An arginine stood out at this site: a long, positively charged side chain at the edge of a helical surface made mostly of small or greasy residues. Such a patch offers a binder two kinds of chemistry, charge pairing at the rim and snug nonpolar packing across the middle. The target was a bacterial toxin of the RelE/ParE family, the toxic half of a toxin-antitoxin pair. The binder was a nanobody, a single antibody domain that reaches its target mainly through three loops, CDR1 to CDR3.

Every structure and every verdict on binding below was computed; none was measured in a laboratory.

Target sequence: MFSIEYYNEAVQRDILALPAPLLARYAGLTRRMTIDGPNLAEPHTKAFGDGLFELRLKATNGIARVFYCTLVGRRIVMLHGSVKKTQTTPVRHRRLAEIRMRNVKKC
Starting nanobody: QVQLQESGGGLVQAGGSLRLSCAASGSLFDDDAAGWYRQAPGKQREFVAISIEDRKLYAGSVKGRFTISRDNAKNTVYLQMNSLEPEDTAVYYCNVVNDDGEYWGQGTQVTVSA

A model of the two together, with the target as the first chain:
């Protein structure tokens, strides 16, 4: 089974503050990730290469994105989550996730 | 349509425990998300805990003190609250999210005195 970790307490707090329908999707899809692995394929996940992924959450009242990466030992690390007003992800969110991925992989 | 009714709230001293129950009027399936939120006066409603299948998530402020559980045969969700603090004082709401939508209970008051 894969384990799910958070980059830091602030990332965990932000993700768990998602609106209830989106948090329910997060809980369900991350449960599938612990069983089937980090890549659930589109439309649920997008792989960017180098082990960087984006979890795509959609519910009746909104859209959210959660960036995560994979580490050796079947470990998934949540890097950054945000609620979106559009289907596109601003470049700054992906850049932040990329920086955090590099930080966790150095350890 | 699912109707939710919370019970088990009340007044308790700091350090004490309470167990909240949430009875659902219809079937509660393993893949339905069931959880708890709370709202203190003048504050936004905040996440407490959620259960879906064998997955449980907790807000950082309650992790290690609160335990969510469910009994699908009884269509009931529980929240065991231990080591209660005055900051846990709030109206606690049961929440279910299924394929048809999101459902909320009317809330039960939990008051933790110093």
């Amino acid at each position: 089974m894969f384990s799910i970790e958070y980059y830091n307490e602030a990332v965990q707090r932000d993700i768990l503050a998602l609106p209830a329908p989106l948090l329910a999707r997060y809980a369900g899809l991350t449960r599938r990730m612990t069983i089937d692995g980090p890549n659930l394929a589109e439309p649920h996940t997008k792989a960017f290469g180098d082990g960087l992924f984006e979890l795509r959450l959609k519910a009746t009242n909104g859209i959210a994105r959660v960036f995560y990466c994979t580490l050796v030992g079947r470990r998934i690390v949540m890097l950054h989550g945000s609620v979106k007003k559009t289907q596109t992800t601003p470049v700054r969110h992906r850049r932040l996730a990329e920086i955090r991925m590099r930080n966790v992989k150095k350890c | 349509q699912v109707q939710l009714q919370e019970s088990g709230g009340g007044l308790v001293q700091a350090g004490g425990s309470l167990r909240l129950s949430c009875a659902a009027s219809g079937s509660l399936f393993d893949d339905d998300a069931a959880g708890w939120y709370r709202q203190a006066p003048g504050k936004q409603r905040e996440f407490v805990a959620i259960s879906i299948e064998d997955r449980k998530l907790y807000a950082g402020s309650v992790k290690g003190r609160f335990t969510i559980s469910r009994d699908n045969a009884k269509n009931t969700v529980y929240l065991q609250m231990n080591s209660l603090e005055p900051e846990d004082t709030a109206v606690y709401y049961c929440n279910v999210v299924n394929d048809d939508g999101e459902y909320w209970g009317q809330g039960t008051q939990v008051t933790v005195s110093a």

Residues are numbered sequentially along each chain, not by an antibody scheme. The arginine was target Arg31. In the starting model, the binder's Asp54 formed a salt bridge with it, while Glu53 and Arg55 packed against it. Elsewhere, Ala33, Ile50, Ile52, Leu57 and Val97 lay against the target's Pro21, Ala24, Tyr26, Ala27 and Gly28. Each candidate was compared with the incumbent, the best design so far, which at first was this starting nanobody.

## Trial 1: Ala59→Val

The edit Ala59→Val, at the end of CDR2, left the candidate ranked about level with the incumbent, which stayed in place. Ala59 had only grazed the target's Leu16, and Val59 did the same. The extra bulk probably mattered little because this position sat at the margin of the interface.

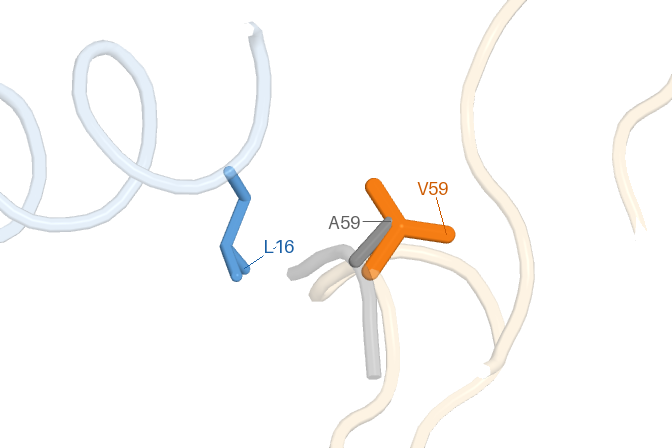
Ala59→Val beside target Leu16, with the old side chain in gray, the new one in orange and the target residue in blue. The close-ups each come from a single predicted structure, whose polar contacts are dashed; the discussion ignores those that don't recur across predictions.

## Trial 2: Asp54→Tyr/Asn95→Lys

With Asp54→Tyr in CDR2 and Asn95→Lys in CDR3, the candidate was expected to be a far weaker binder, and the incumbent was kept. Asp54 had held the salt bridge to the target's Arg31, and Asn95 had made slight contact with Ala20. The model found no reliable placement for the edited nanobody. Losing the negative charge opposite Arg31 may have contributed, but the two edits were not separated.

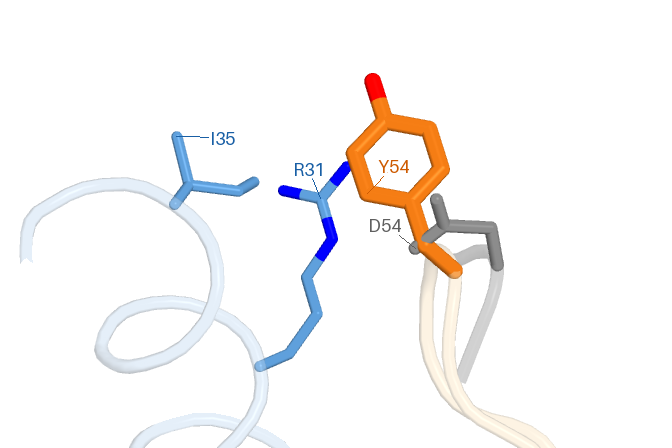
Asp54→Tyr laid onto the earlier design's pose, with target Arg31 and Ile35 drawn.

## Trial 3: Leu57→Ile

Leu57→Ile, a swap between two greasy side chains of equal size in CDR2, gave a candidate that ranked far lower, so Leu57 remained. It had packed against the target's Tyr26 and Ala27. No dependable pose emerged with Ile57, so the new contacts could not be read. The branch point's different position may have suited the site less well.

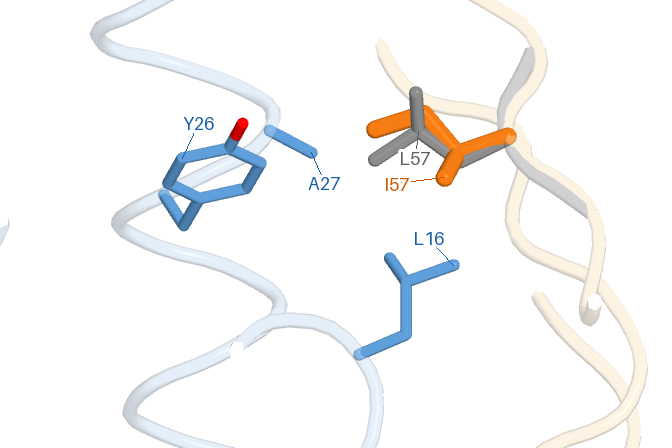
Leu57→Ile laid onto the earlier design's pose, with target Leu16, Tyr26 and Ala27 drawn.

## Trial 4: Glu102→Gly

The modelled interaction got far weaker with Glu102→Gly in CDR3, and the incumbent stood. Glu102 had rested against the target's Pro21. Glycine has no side chain to offer there, which plausibly cost the contact, and the model no longer placed the nanobody with any certainty.

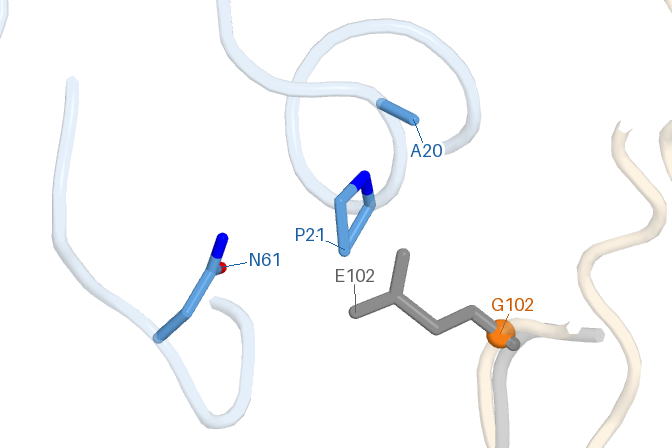
Glu102→Gly, with target Ala20, Pro21 and Asn61 drawn.

## Trial 5: Arg55→Trp/Lys56→Arg

Arg55→Trp and Lys56→Arg, neighbors in CDR2, were together predicted to boost binding by a large margin, and both were carried forward. Arg55 had hydrogen-bonded to the target's Thr30 and packed on Thr30 and Arg31. Trp55 kept those contacts, added packing on Ile4, Ala27 and Thr34, and hydrogen-bonded to the backbone of Ala27. A broad aromatic side chain plausibly suited this mixed surface. Residue 56 had no steady contact before or after, and its share of the gain was not isolated.

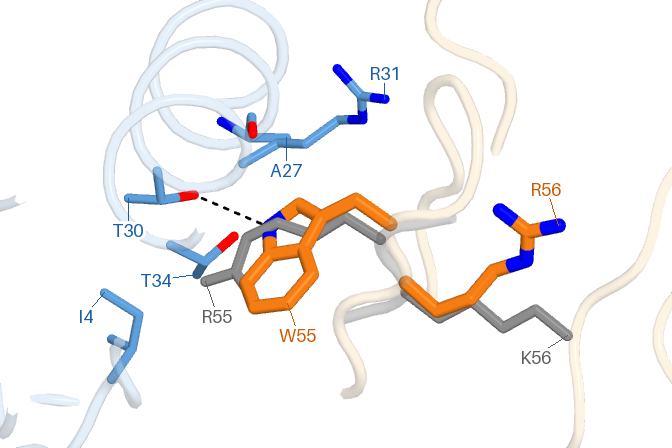
Arg55→Trp/Lys56→Arg, with target Ile4, Ala27, Thr30, Arg31 and Thr34 drawn.

## Trial 6: Ala33→Leu/Leu57→Ser

Ala33→Leu in CDR1 and Leu57→Ser in CDR2 produced a candidate predicted to bind far more weakly than the new incumbent, which was retained. Ala33 had packed on the target's Ala24, and Leu57 on Tyr26 and Ala27. The pose was now too uncertain to interpret. Added bulk at 33 or lost greasy surface at 57 could each have hurt; the pair could not say which.

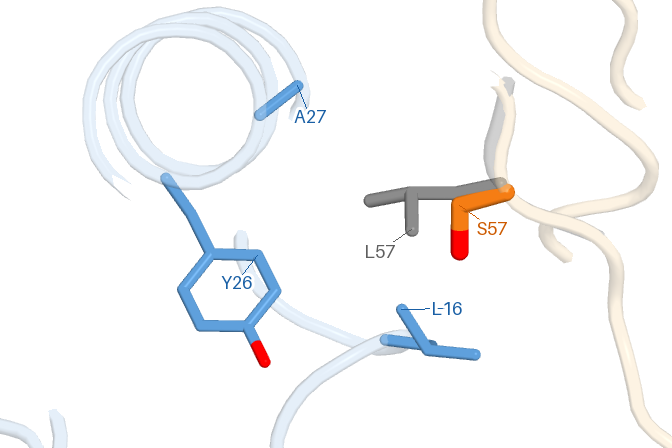
Leu57→Ser laid onto the earlier design's pose, with target Leu16, Tyr26 and Ala27 drawn.

## Trial 7: Trp55→Glu

Trp55→Glu was predicted to diminish binding severely, and the tryptophan stayed. That side chain had spanned the target's Ile4, Ala27, Thr30, Arg31 and Thr34, with hydrogen bonds to Thr30 and the backbone of Ala27. Glu55 brought a charge that might have paired with Arg31, yet the model settled on no trustworthy pose. A small acid probably could not replace so much aromatic surface.

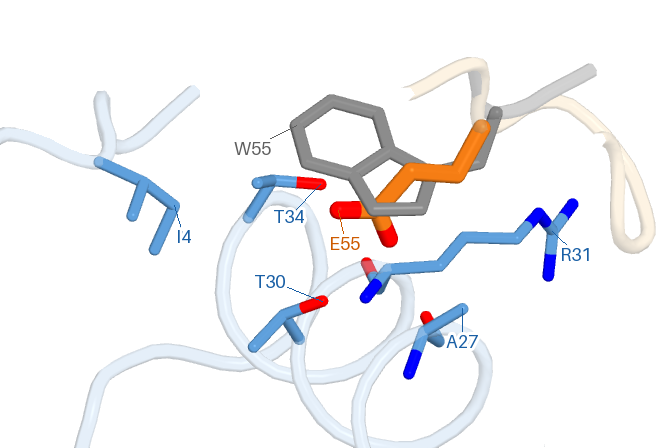
Trp55→Glu laid onto the earlier design's pose, with target Ile4, Ala27, Thr30, Arg31 and Thr34 drawn.

## Trial 8: Glu102→Asp

For Glu102→Asp in CDR3, the predicted strength was essentially unchanged, and the incumbent was not replaced. Asp102 packed on the target's Pro21 just as Glu102 had. Aspartate is one carbon shorter but carries the same charge, which may be why the exchange was tolerated.

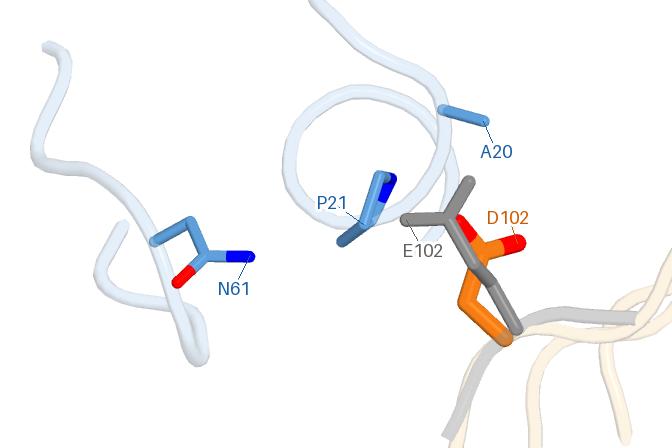
Glu102→Asp, with target Ala20, Pro21 and Asn61 drawn.

## Trial 9: Ile52→Met

Ile52→Met, in the middle of the CDR2 contacts, ranked lower than the incumbent and was dropped. Ile52 had packed on the target's Ala27 and Gly28; Met52 kept only Gly28. Methionine is also greasy, but its longer, more flexible chain probably filled this spot less well.

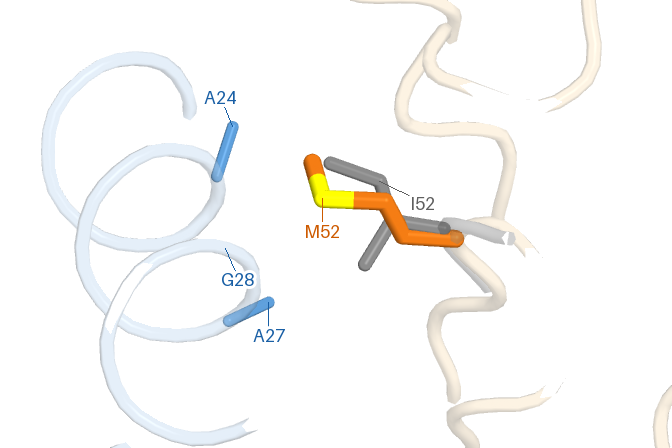
Ile52→Met, with target Ala24, Ala27 and Gly28 drawn.

## Trial 10: Glu53→Arg

Next to the salt-bridging Asp54, the edit Glu53→Arg was expected to make a stronger binder, and Arg53 joined the incumbent. Glu53 had packed on the target's Arg31, and Arg53 did too, although this set two positive charges close together. Charge alone would have argued against the edit, and the listed contacts do not explain the gain.

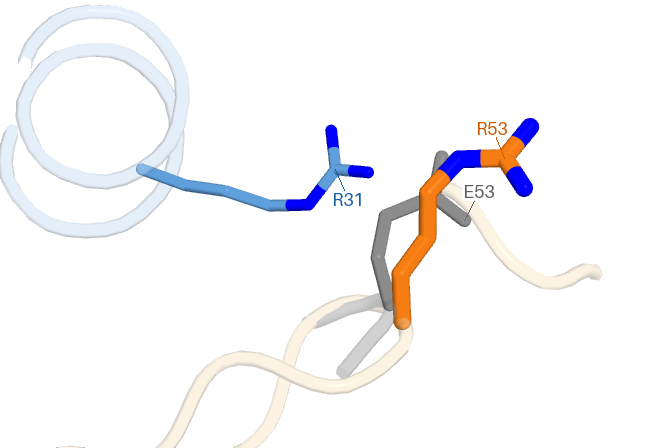
Glu53→Arg, with target Arg31 drawn.

## Trial 11: Leu57→Ile

Leu57→Ile was tried again, now alongside Trp55, Arg56 and Arg53, and the candidate again ranked far lower. Leu57 was therefore kept, with its packing on the target's Tyr26 and Ala27. As before, no firm pose was found for the isoleucine version. The changed surroundings had not made this edit acceptable by itself.

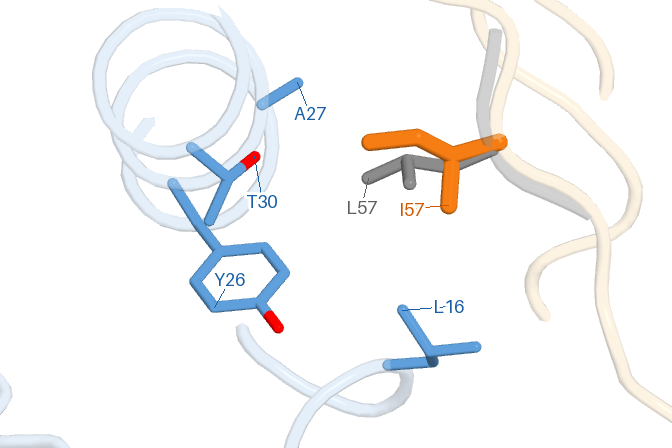
Leu57→Ile laid onto the earlier design's pose, with target Leu16, Tyr26, Ala27 and Thr30 drawn.

## Trial 12: Ile52→Ser/Val97→Ala

Ile52→Ser in CDR2 and Val97→Ala in CDR3 together made the modelled interaction far weaker, and neither was kept. Ile52's packing on the target's Ala27 and Gly28 gave way to a faint touch on Arg31. Val97's packing on Pro21 and Ala24 thinned to slight contacts. Elsewhere, Ile50 lost Ala27, and Trp55 lost Ile4 and its hydrogen bond to Thr30, while Leu57 gained Leu16. Both edits removed greasy surface, a likely cause, though their shares remained unknown.

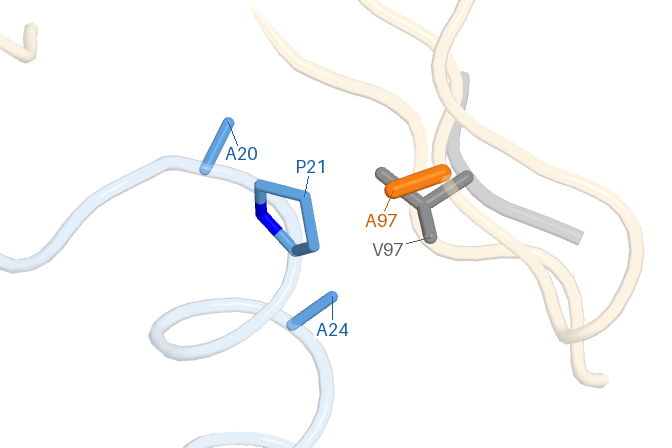
Val97→Ala, with target Ala20, Pro21 and Ala24 drawn.

## Trial 13: Asn95→Asp

Asn95→Asp in CDR3 was predicted to weaken binding, and the asparagine stayed. Both residues made only slight contact with the target's Ala20. The edit swapped a neutral side chain for a charged one of similar size, but the contacts themselves do not account for the drop.

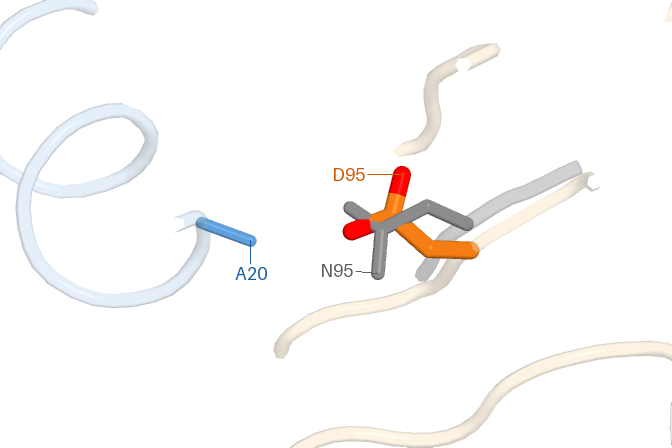
Asn95→Asp, with target Ala20 drawn.

## Trial 14: Asn95→Arg

Given Asn95→Arg at the same position, the candidate was expected to be a far weaker binder, leaving the incumbent untouched. Asn95 had only brushed the target's Ala20, and the arginine version yielded no pose worth trusting. A long, charged side chain was probably a poor match for the small, nonpolar surface nearby.

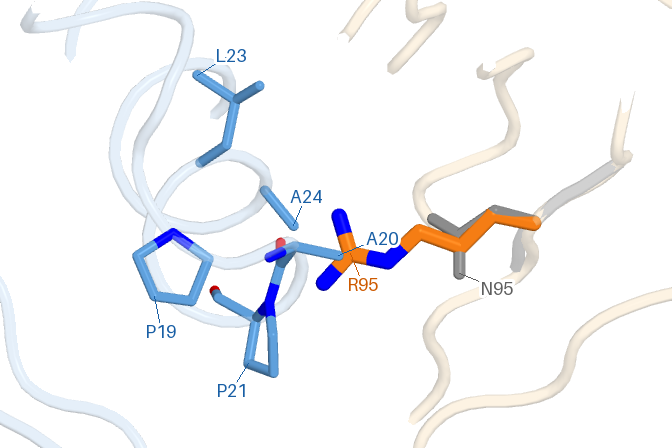
Asn95→Arg laid onto the earlier design's pose, with target Pro19, Ala20, Pro21, Leu23 and Ala24 drawn.

## Trial 15: Ile52→Thr/Asn95→Trp

Ile52→Thr in CDR2, paired with Asn95→Trp in CDR3, ranked far below the incumbent, which held. Thr52 kept the target's Ala27 but lost Gly28. Trp95 packed on Ala20 and Ala24, more than Asn95 had managed. Added contact thus did not bring a better prediction; the less greasy Thr52 may have been part of the cost, but the edits were not tested apart.

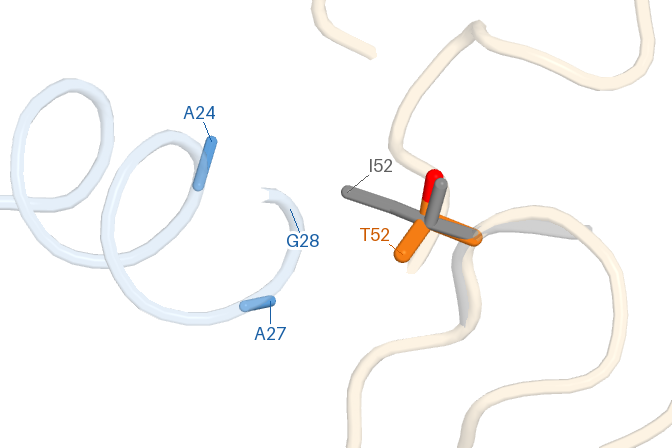
Ile52→Thr, with target Ala24, Ala27 and Gly28 drawn.

## Trial 16: Ala33→Asn/Trp55→Thr

Ala33→Asn in CDR1 and Trp55→Thr in CDR2 were jointly predicted to diminish binding greatly, and both were discarded. Ala33 had packed on the target's Ala24, and Trp55 had covered Ile4, Ala27, Thr30, Arg31 and Thr34. The model offered no dependable arrangement afterward. Loss of the large aromatic surface was a plausible contributor, alongside an untested effect of Asn33.

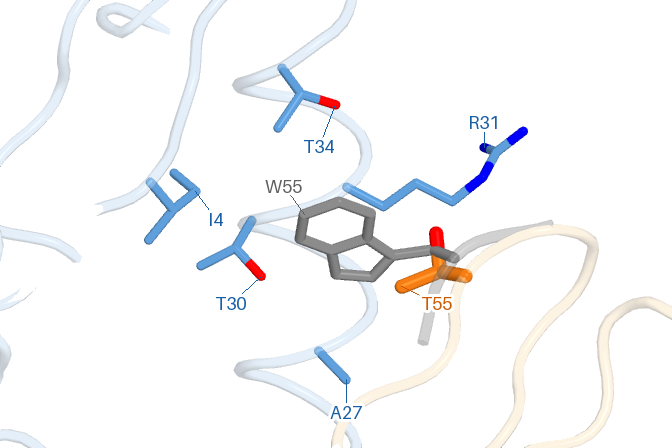
Trp55→Thr, with target Ile4, Ala27, Thr30, Arg31 and Thr34 drawn.

## Trial 17: Ile52→Ser/Tyr58→Val

Ile52→Ser and Tyr58→Val, both in CDR2, left a candidate with a far weaker modelled interaction, so the incumbent continued. Ser52 had no lasting contact where Ile52 had packed on the target's Ala27 and Gly28. Val58 still grazed Leu16 but no longer Gln12. Ile50 also lost Ala27, and Trp55 its hydrogen bond to Thr30, while Val97 gained Ala20. The small, polar serine probably filled the greasy spot poorly, though Val58 may have contributed.

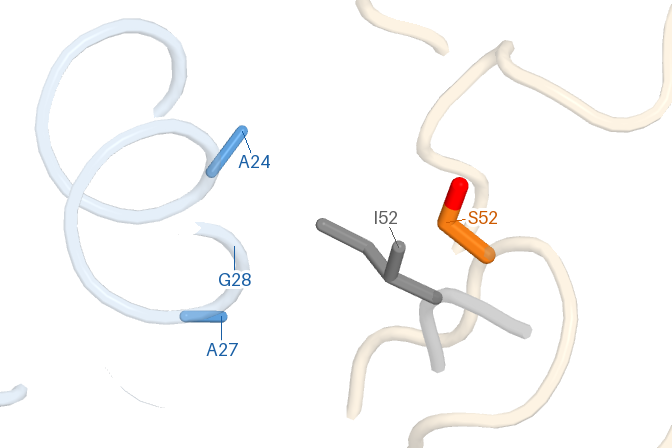
Ile52→Ser, with target Ala24, Ala27 and Gly28 drawn.

## Trial 18: Phe29→Lys/Leu57→Ile

Phe29→Lys in CDR1, combined with Leu57→Ile in CDR2, ranked higher than the incumbent, and both edits were carried forward. Ile57 kept Leu57's packing on the target's Tyr26 and Ala27 and added Leu16. Residue 29 had no steady target contact in either form. Since Leu57→Ile had failed alone against this same incumbent, Lys29 seemed to matter to the pair, but the contacts do not show how, and it was never tried by itself.

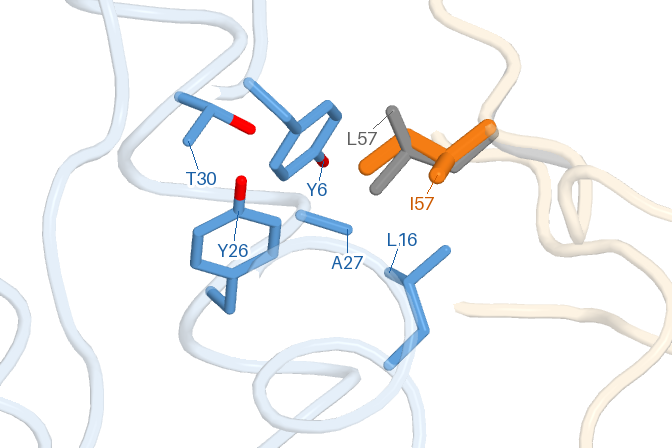
Phe29→Lys/Leu57→Ile, with target Tyr6, Leu16, Tyr26, Ala27 and Thr30 drawn.

## Trial 19: Val97→Ile

Val97→Ile in CDR3 gave a candidate expected to bind far more weakly, and the valine remained. Val97 had packed on the target's Pro21 and Ala24. With isoleucine, no reliable pose was recovered. One extra carbon may have been too much for a tight spot.

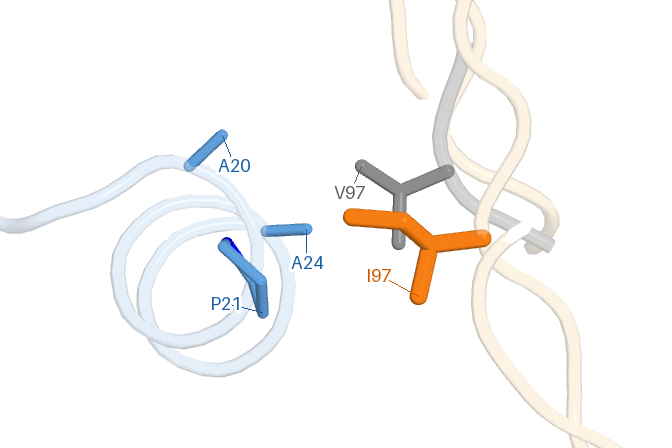
Val97→Ile, with target Ala20, Pro21 and Ala24 drawn.

## The best design and what this target wants

The overall best was the incumbent from Trial 18, carrying Phe29→Lys, Glu53→Arg, Arg55→Trp, Lys56→Arg and Leu57→Ile. It was predicted to be a far stronger binder than the starting nanobody, with a confidently modelled interface.

Final nanobody: QVQLQESGGGLVQAGGSLRLSCAASGSLKDDDAAGWYRQAPGKQREFVAISIRDWRIYAGSVKGRFTISRDNAKNTVYLQMNSLEPEDTAVYYCNVVNDDGEYWGQGTQVTVSA

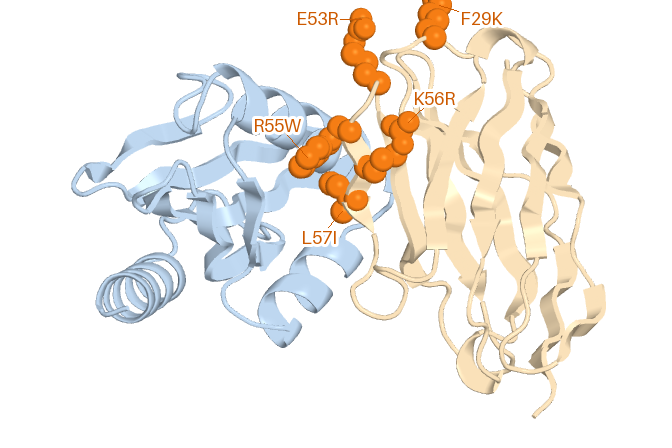
The whole final complex, with the target in pale blue, the binder in pale orange and the side chains that differ from the start as orange spheres.

CDR2 carried most of this interface. At 55 the predictions favored a large aromatic: tryptophan reached across the target's Ile4, Ala27, Thr30, Arg31 and Thr34, and glutamate in its place was heavily penalized. At 52 they favored isoleucine against Ala27 and Gly28; methionine was weaker, and serine and threonine fared badly in paired edits. Position 57 called for a greasy side chain, but isoleucine ranked well only together with Lys29.

Around target Arg31, the predictions favored keeping Asp54 and its salt bridge, though its replacement was tested only alongside another edit. Arg53 was also favored, a reminder that like charges nearby need not sink a design.

In CDR3, valine suited 97: isoleucine ranked far lower, and alanine did so in a pair. Position 102 accepted either acid but not glycine. Asn95 was best left alone, since aspartate and arginine both lowered the ranking. In CDR1, keeping the small Ala33 was the cautious choice, as both replacements failed in company with other edits. Overall, the predictions advised against trimming greasy contacts in the center, placing a long charge at 95, or assuming that more contact means better binding.